# Designing an antibody against an acidic SH3 surface

A carboxylate is an awkward thing to bind. It is comfortable in water, so a protein that covers it must replace the lost solvent with well-placed hydrogen bonds or positive charge. Our target, an SH3 domain-containing protein from Ascaridoidea, poses this problem with a loop of aspartates and asparagines beside strands that display hydrophobic side chains.

Target sequence: MMTSSENNTSNAEHEIRNDDKTKQICRVLYDFNANADDEITIKAGDCVIIEGRINDDWLYGYTISDKSKTGRFPTTYVTQ

Starting antibody Fv: VH: EVQLVESGGGLVQPGGSLRLSCAASGFTLRNQFIHWVRQSPGKGLEWVARINPKKGITRYADSVKGRFTISADTSKNTAYLQMNSLRAEDTAIYYCSRPLNPEIKGLYYWGQGTLVTVSS VL: DIQMTQSPILLSASVGDRVTITCRASQDIIKVLAWYQQRTNGSPRLLIYSASNLISGVPSRFSGSRSGTDFTLTISSLQPEDEADYYCQQNVLGPYTFGAGTKVEIK

All structures and binding effects here come from computation, not experiment. Antibody residues are marked HC (heavy chain) or LC (light chain) and numbered sequentially along each chain; unmarked residues are the target's. Each design edits the working design, the best one so far.

## 1. LC V32W

In the prediction, LC V32W appears to compromise binding severely. The valine, in CDR-L1, rests against Y60. With tryptophan there is no reliable pose to inspect, but the indole may simply be too large for the space.

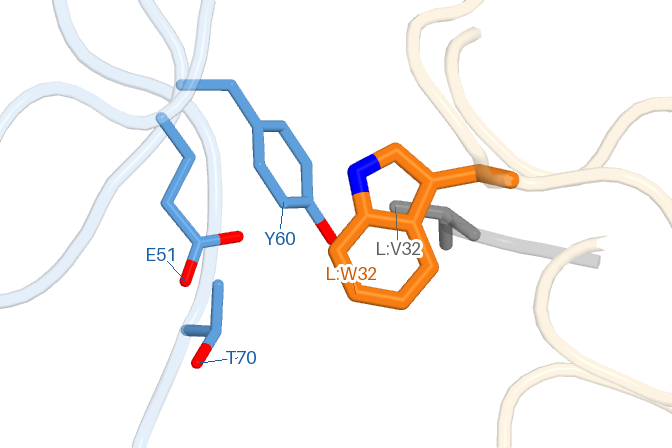
LC V32W near E51, Y60 and T70, with the old side chain gray, the new one orange and target residues blue. Each close-up shows one of several predicted models, with close polar atoms joined by dashes; the text follows the consensus of the predictions, so the two can differ.

## 2. HC K55T

Next is HC K55T, predicted to be indistinguishable from the working design. This CDR-H2 lysine hydrogen-bonds to N35 and the A34 backbone, whereas threonine only grazes N35. Those bonds seem dispensable, perhaps because water serves equally well. Lysine stays.

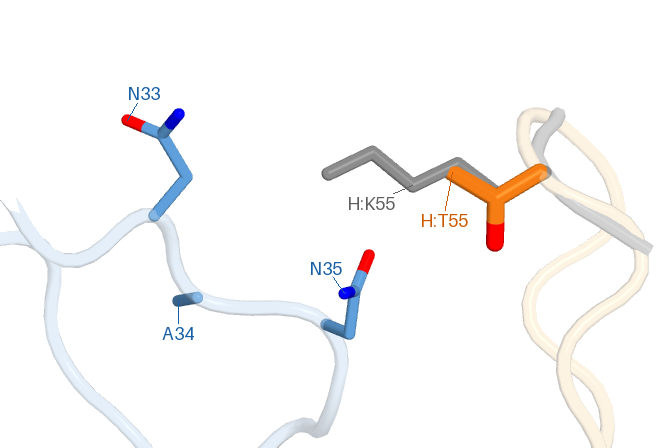
HC K55T beside N33, A34 and N35.

## 3. HC K105Q

Carrying HC K105Q, the antibody is expected to bind far worse. The CDR-H3 lysine donates hydrogen bonds to the backbone at D37 and T70, and the variant has no dependable pose. Glutamine can also donate, so this lysine's charge or reach probably matters.

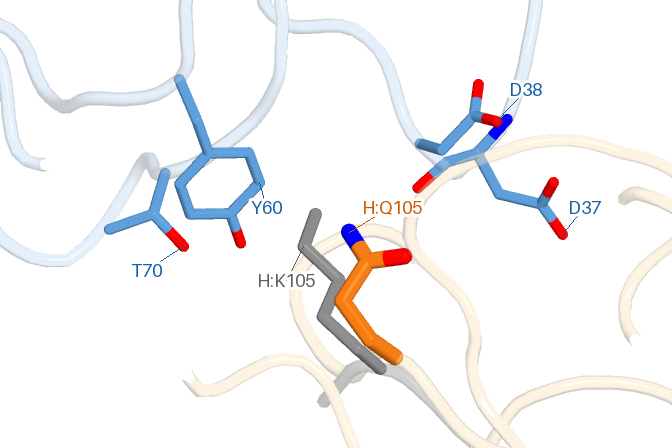
HC K105Q laid onto the earlier design's pose, with D37, D38, Y60 and T70.

## 4. HC I57V and LC G94A

Together, HC I57V and LC G94A produce tighter predicted binding and enter the working design. The CDR-H2 valine keeps isoleucine's contact with N35, and HC K55 now nestles against N35 too. In CDR-L3, alanine gives up glycine's backbone hydrogen bond to D38. The contacts don't clearly explain the gain, and neither edit can claim it alone.

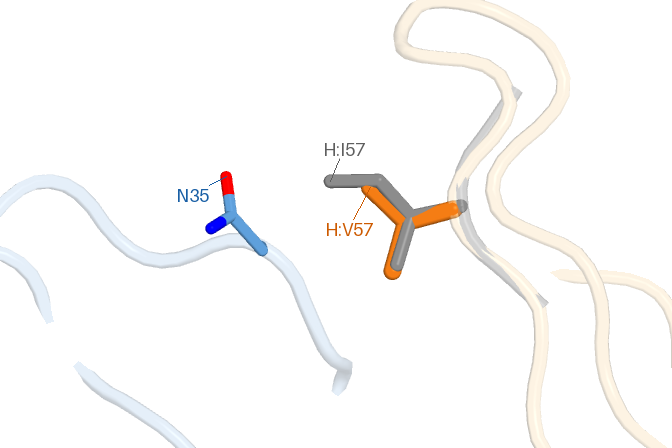
HC I57V at N35, with the old binder laid onto the new pose.

## 5. HC I104V and LC A94H

The variant with HC I104V and LC A94H is a weaker binder in the model. Neither side chain at HC 104, in CDR-H3, makes lasting target contact, and the histidine only brushes D38 and R72. HC K105 loses its bond to the D37 backbone, a possible indirect cost of either edit.

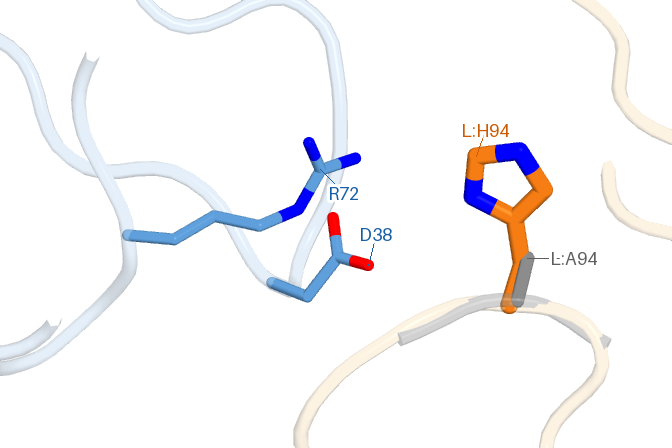
LC A94H with D38 and R72.

## 6. LC L93I

By the calculation, LC L93I appears to boost binding, and it is carried forward. In the working design, this CDR-L3 leucine lies against R72; isoleucine touches both R72 and I54. The LC A94 backbone also gains a hydrogen bond to D38. Moving the branch closer to the backbone seems to improve the hydrophobic fit.

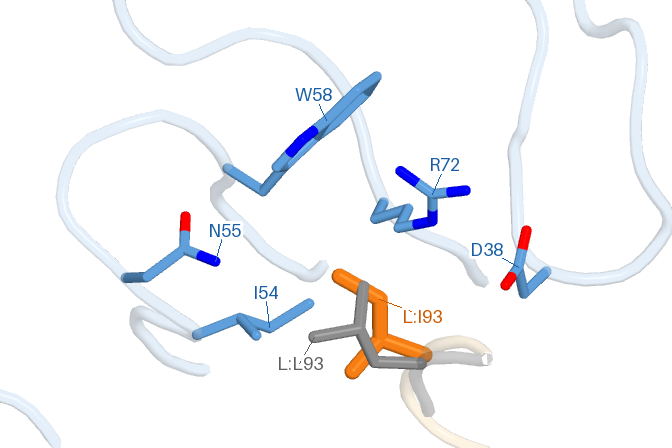
LC L93I among D38, I54, N55, W58 and R72.

## 7. HC F33N

With HC F33N, binding is predicted to be looser. The CDR-H1 phenylalanine covers N35, A36 and D37. Asparagine hydrogen-bonds to the D37 backbone but lets go of N35. The HC R50 salt bridge to D37 and the LC A94 bond to D38 also vanish, so the cost may lie in disturbing the aspartates' other partners.

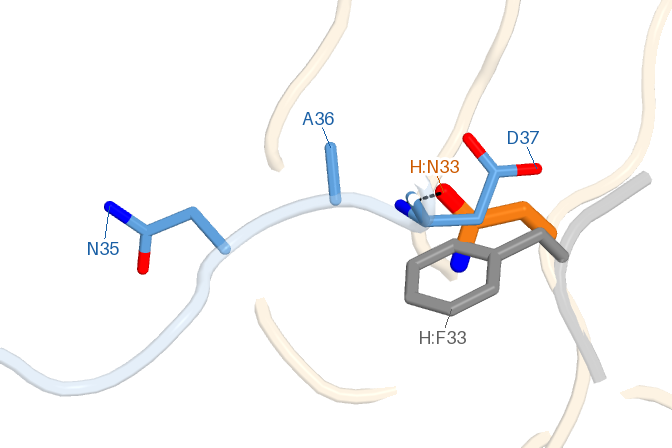
HC F33N against N35, A36 and D37.

## 8. LC A94P

Carrying LC A94P, the antibody is expected to bind like the working design. Proline has no backbone NH, so the hydrogen bond to D38 goes, leaving glancing contact with D38 and R72, while HC E103 picks up K69. That bond appears optional. Alanine stays.

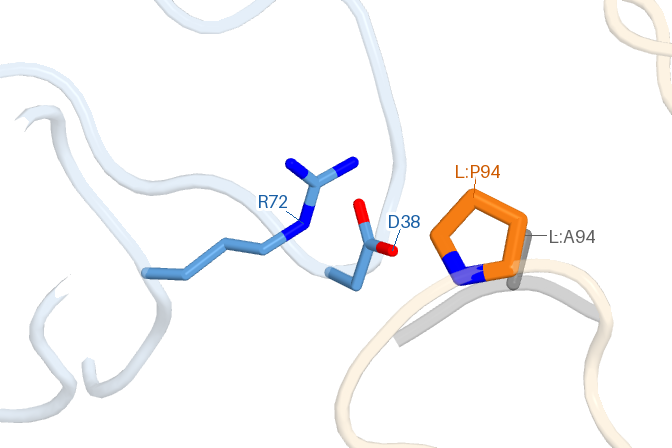
LC A94P near D38 and R72.

## 9. HC N52I

HC N52I produces much looser computed binding. The CDR-H2 asparagine hydrogen-bonds to the N35 backbone, which isoleucine's side chain cannot do. It leans on A36 instead, while HC F33 loses A36 and HC K55 loses its packing against N35. New contacts elsewhere don't compensate, suggesting that this spot needs a small polar partner.

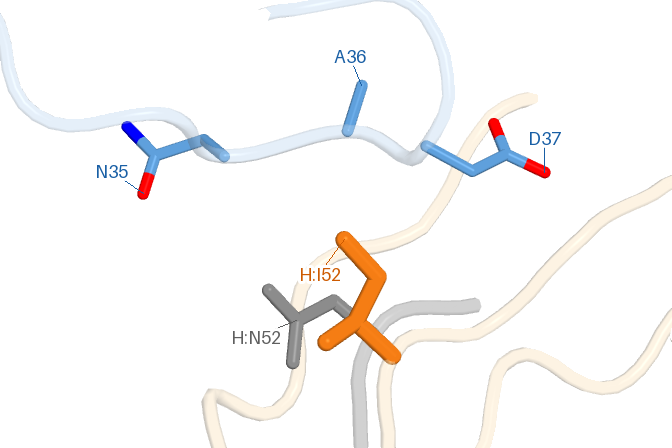
HC N52I beside N35, A36 and D37.

## 10. HC F33H and HC V57I

The variant with HC F33H and HC V57I is predicted to be a far weaker binder. Histidine keeps only D37 of the stretch that phenylalanine covered. Isoleucine still touches N35, but HC K55 no longer packs there. Thinner coverage of the loop could explain the drop, though the edits can't be separated.

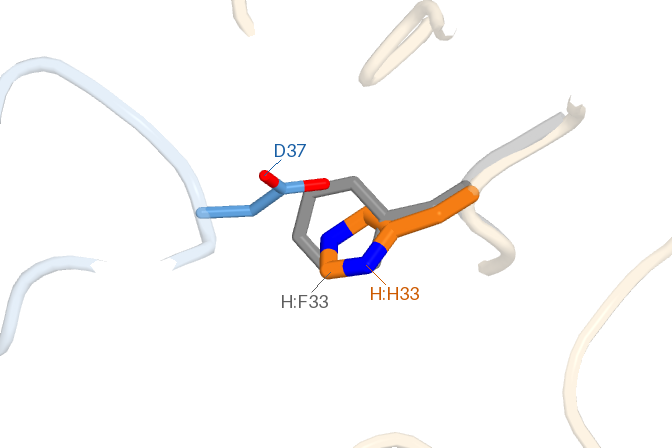
HC F33H at D37, with the old binder laid onto the new pose.

## 11. LC A94V and LC Y96H

In the model, LC A94V with LC Y96H appears to compromise binding. Both CDR-L3 positions keep their hydrogen bonds to D38, and histidine lies against it as tyrosine did. HC R50 now sits near the like-charged R72, which might contribute, but the contacts explain little.

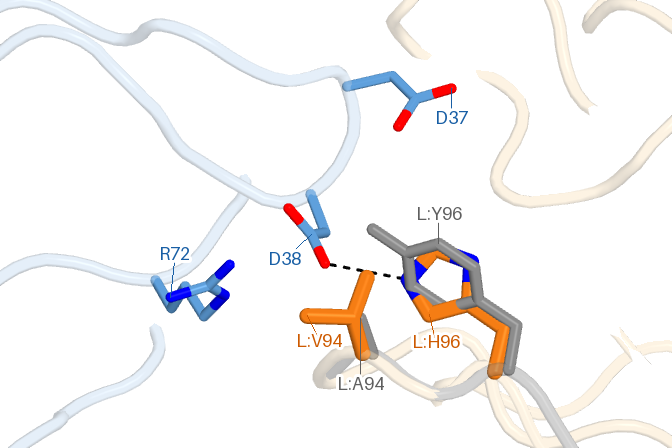
LC Y96H and LC A94V with D37, D38 and R72.

## 12. HC V57I and LC Y96L

Now come HC V57I and LC Y96L, predicted to bind far more loosely. Leucine hardly reaches D38 and cannot replace tyrosine's hydrogen bond. Isoleucine keeps N35, but HC K55 again loses its packing there, and HC R50 nears R72. Depriving a carboxylate of its donor is a plausible cost, though the isoleucine may share the blame.

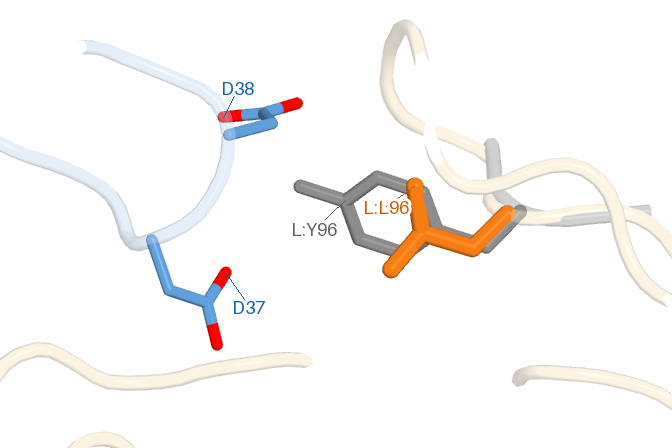
LC Y96L near D37 and D38.

## 13. HC P99R

Carrying HC P99R, the antibody is expected to bind better, and this becomes the working design. The CDR-H3 proline only skims D37. Arginine lies along it, forms a salt bridge and hydrogen-bonds to its backbone, while HC E103 gains K69 and hydrogen bonds to T70.

There are losses: HC K105's bond to the D37 backbone, LC A94's to D38, and HC K55's packing on N35. Pairing the aspartate with a guanidinium group apparently helps outweigh them.

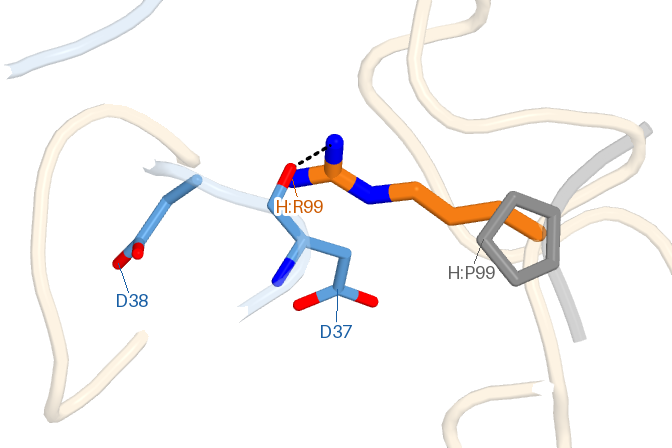
HC P99R with D37 and D38.

## 14. HC F33N

On this background, HC F33N produces equivalent predicted binding. As in design 7, asparagine trades N35 contact for a bond to the D37 backbone. This time HC R50 keeps its salt bridge, and HC K55 settles against N35. With HC R99 holding D37, the ring seems to matter less. Phenylalanine stays.

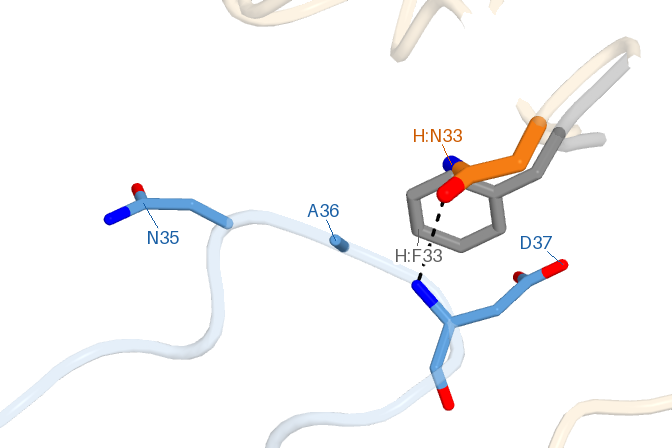
HC F33N alongside N35, A36 and D37.

## 15. LC I93F and LC Y96R

The variant with LC I93F and LC Y96R is a much weaker binder in the model. Isoleucine by now touches I54, W58 and R72; phenylalanine keeps only R72. The new arginine abandons D38 for a salt bridge with D37, while HC R99 loses its own and HC E103 slips off K69 and the T70 backbone. Lost packing and arginines competing for one aspartate could both contribute.

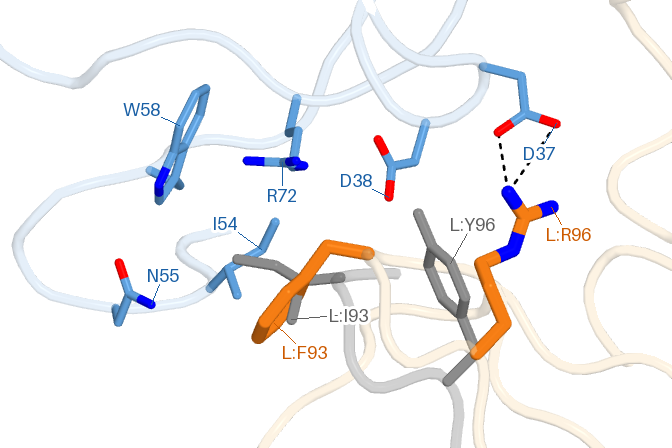
LC I93F and LC Y96R among D37, D38, I54, N55, W58 and R72.

## 16. HC F33E

By the calculation, HC F33E appears to be neutral, although the pose shifts. Glutamate gives up N35 and A36 and hydrogen-bonds to the D37 backbone, close to that residue's negative charge. D37 loses its HC H35 hydrogen bond and HC R99 salt bridge, while HC P102 moves against it and HC K55 against N35. The contacts don't explain why this comes out even. The edit is not kept.

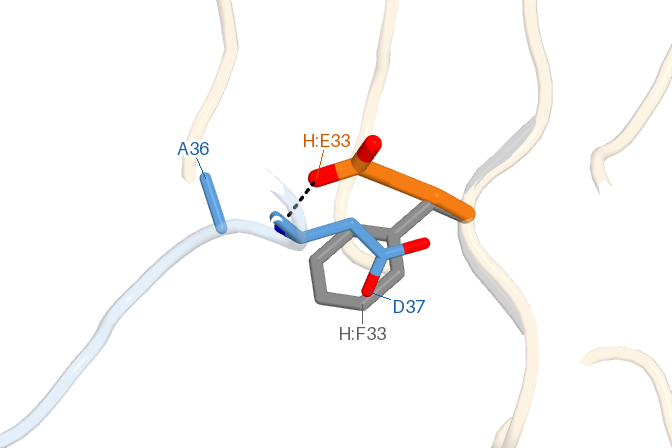
HC F33E near A36 and D37, with the old binder laid onto the new pose.

## What this target wants

The best overall is design 13, carrying HC I57V, HC P99R, LC L93I and LC G94A. It is predicted to bind far better than the start, with a confidently modelled interface.

Final sequence: VH: EVQLVESGGGLVQPGGSLRLSCAASGFTLRNQFIHWVRQSPGKGLEWVARINPKKGVTRYADSVKGRFTISADTSKNTAYLQMNSLRAEDTAIYYCSRRLNPEIKGLYYWGQGTLVTVSS VL: DIQMTQSPILLSASVGDRVTITCRASQDIIKVLAWYQQRTNGSPRLLIYSASNLISGVPSRFSGSRSGTDFTLTISSLQPEDEADYYCQQNVIAPYTFGAGTKVEIK

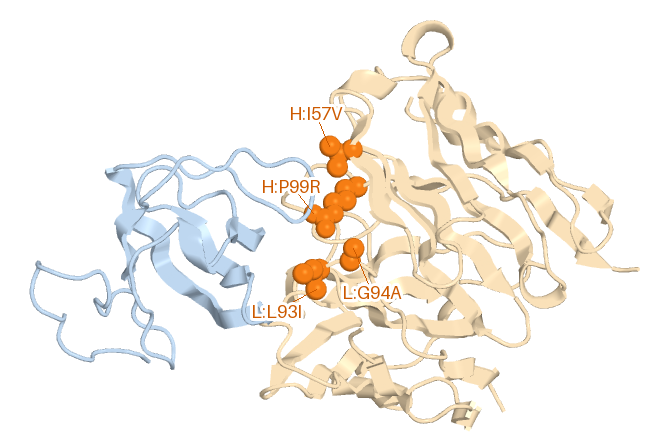
The final complex, with the target pale blue, the binder pale orange and side chains that differ from the start as orange spheres.

The predictions favor surrounding the acidic loop with cations and hydrogen-bond donors. HC R99, HC R50 and HC H35 converge on D37, while LC Y96 and HC R50 serve D38. HC N52 holds the N35 backbone, and HC K105, which ends up bonded to T70, is best left a lysine.

On the strands, they favor compact, branched hydrophobic side chains: LC V32 against Y60, and LC I93 against I54, W58 and R72. Valine at HC 57 is the safer choice beside N35, though it was never tested alone. There is latitude at HC 55, at LC 94 for proline, and at HC 33 once HC R99 is present.

The predictions argue against great bulk at LC 32, a hydrophobic swap at HC 52 and removing the charge at HC 105. Replacing LC Y96 also looks risky, since every paired edit that did so fared worse.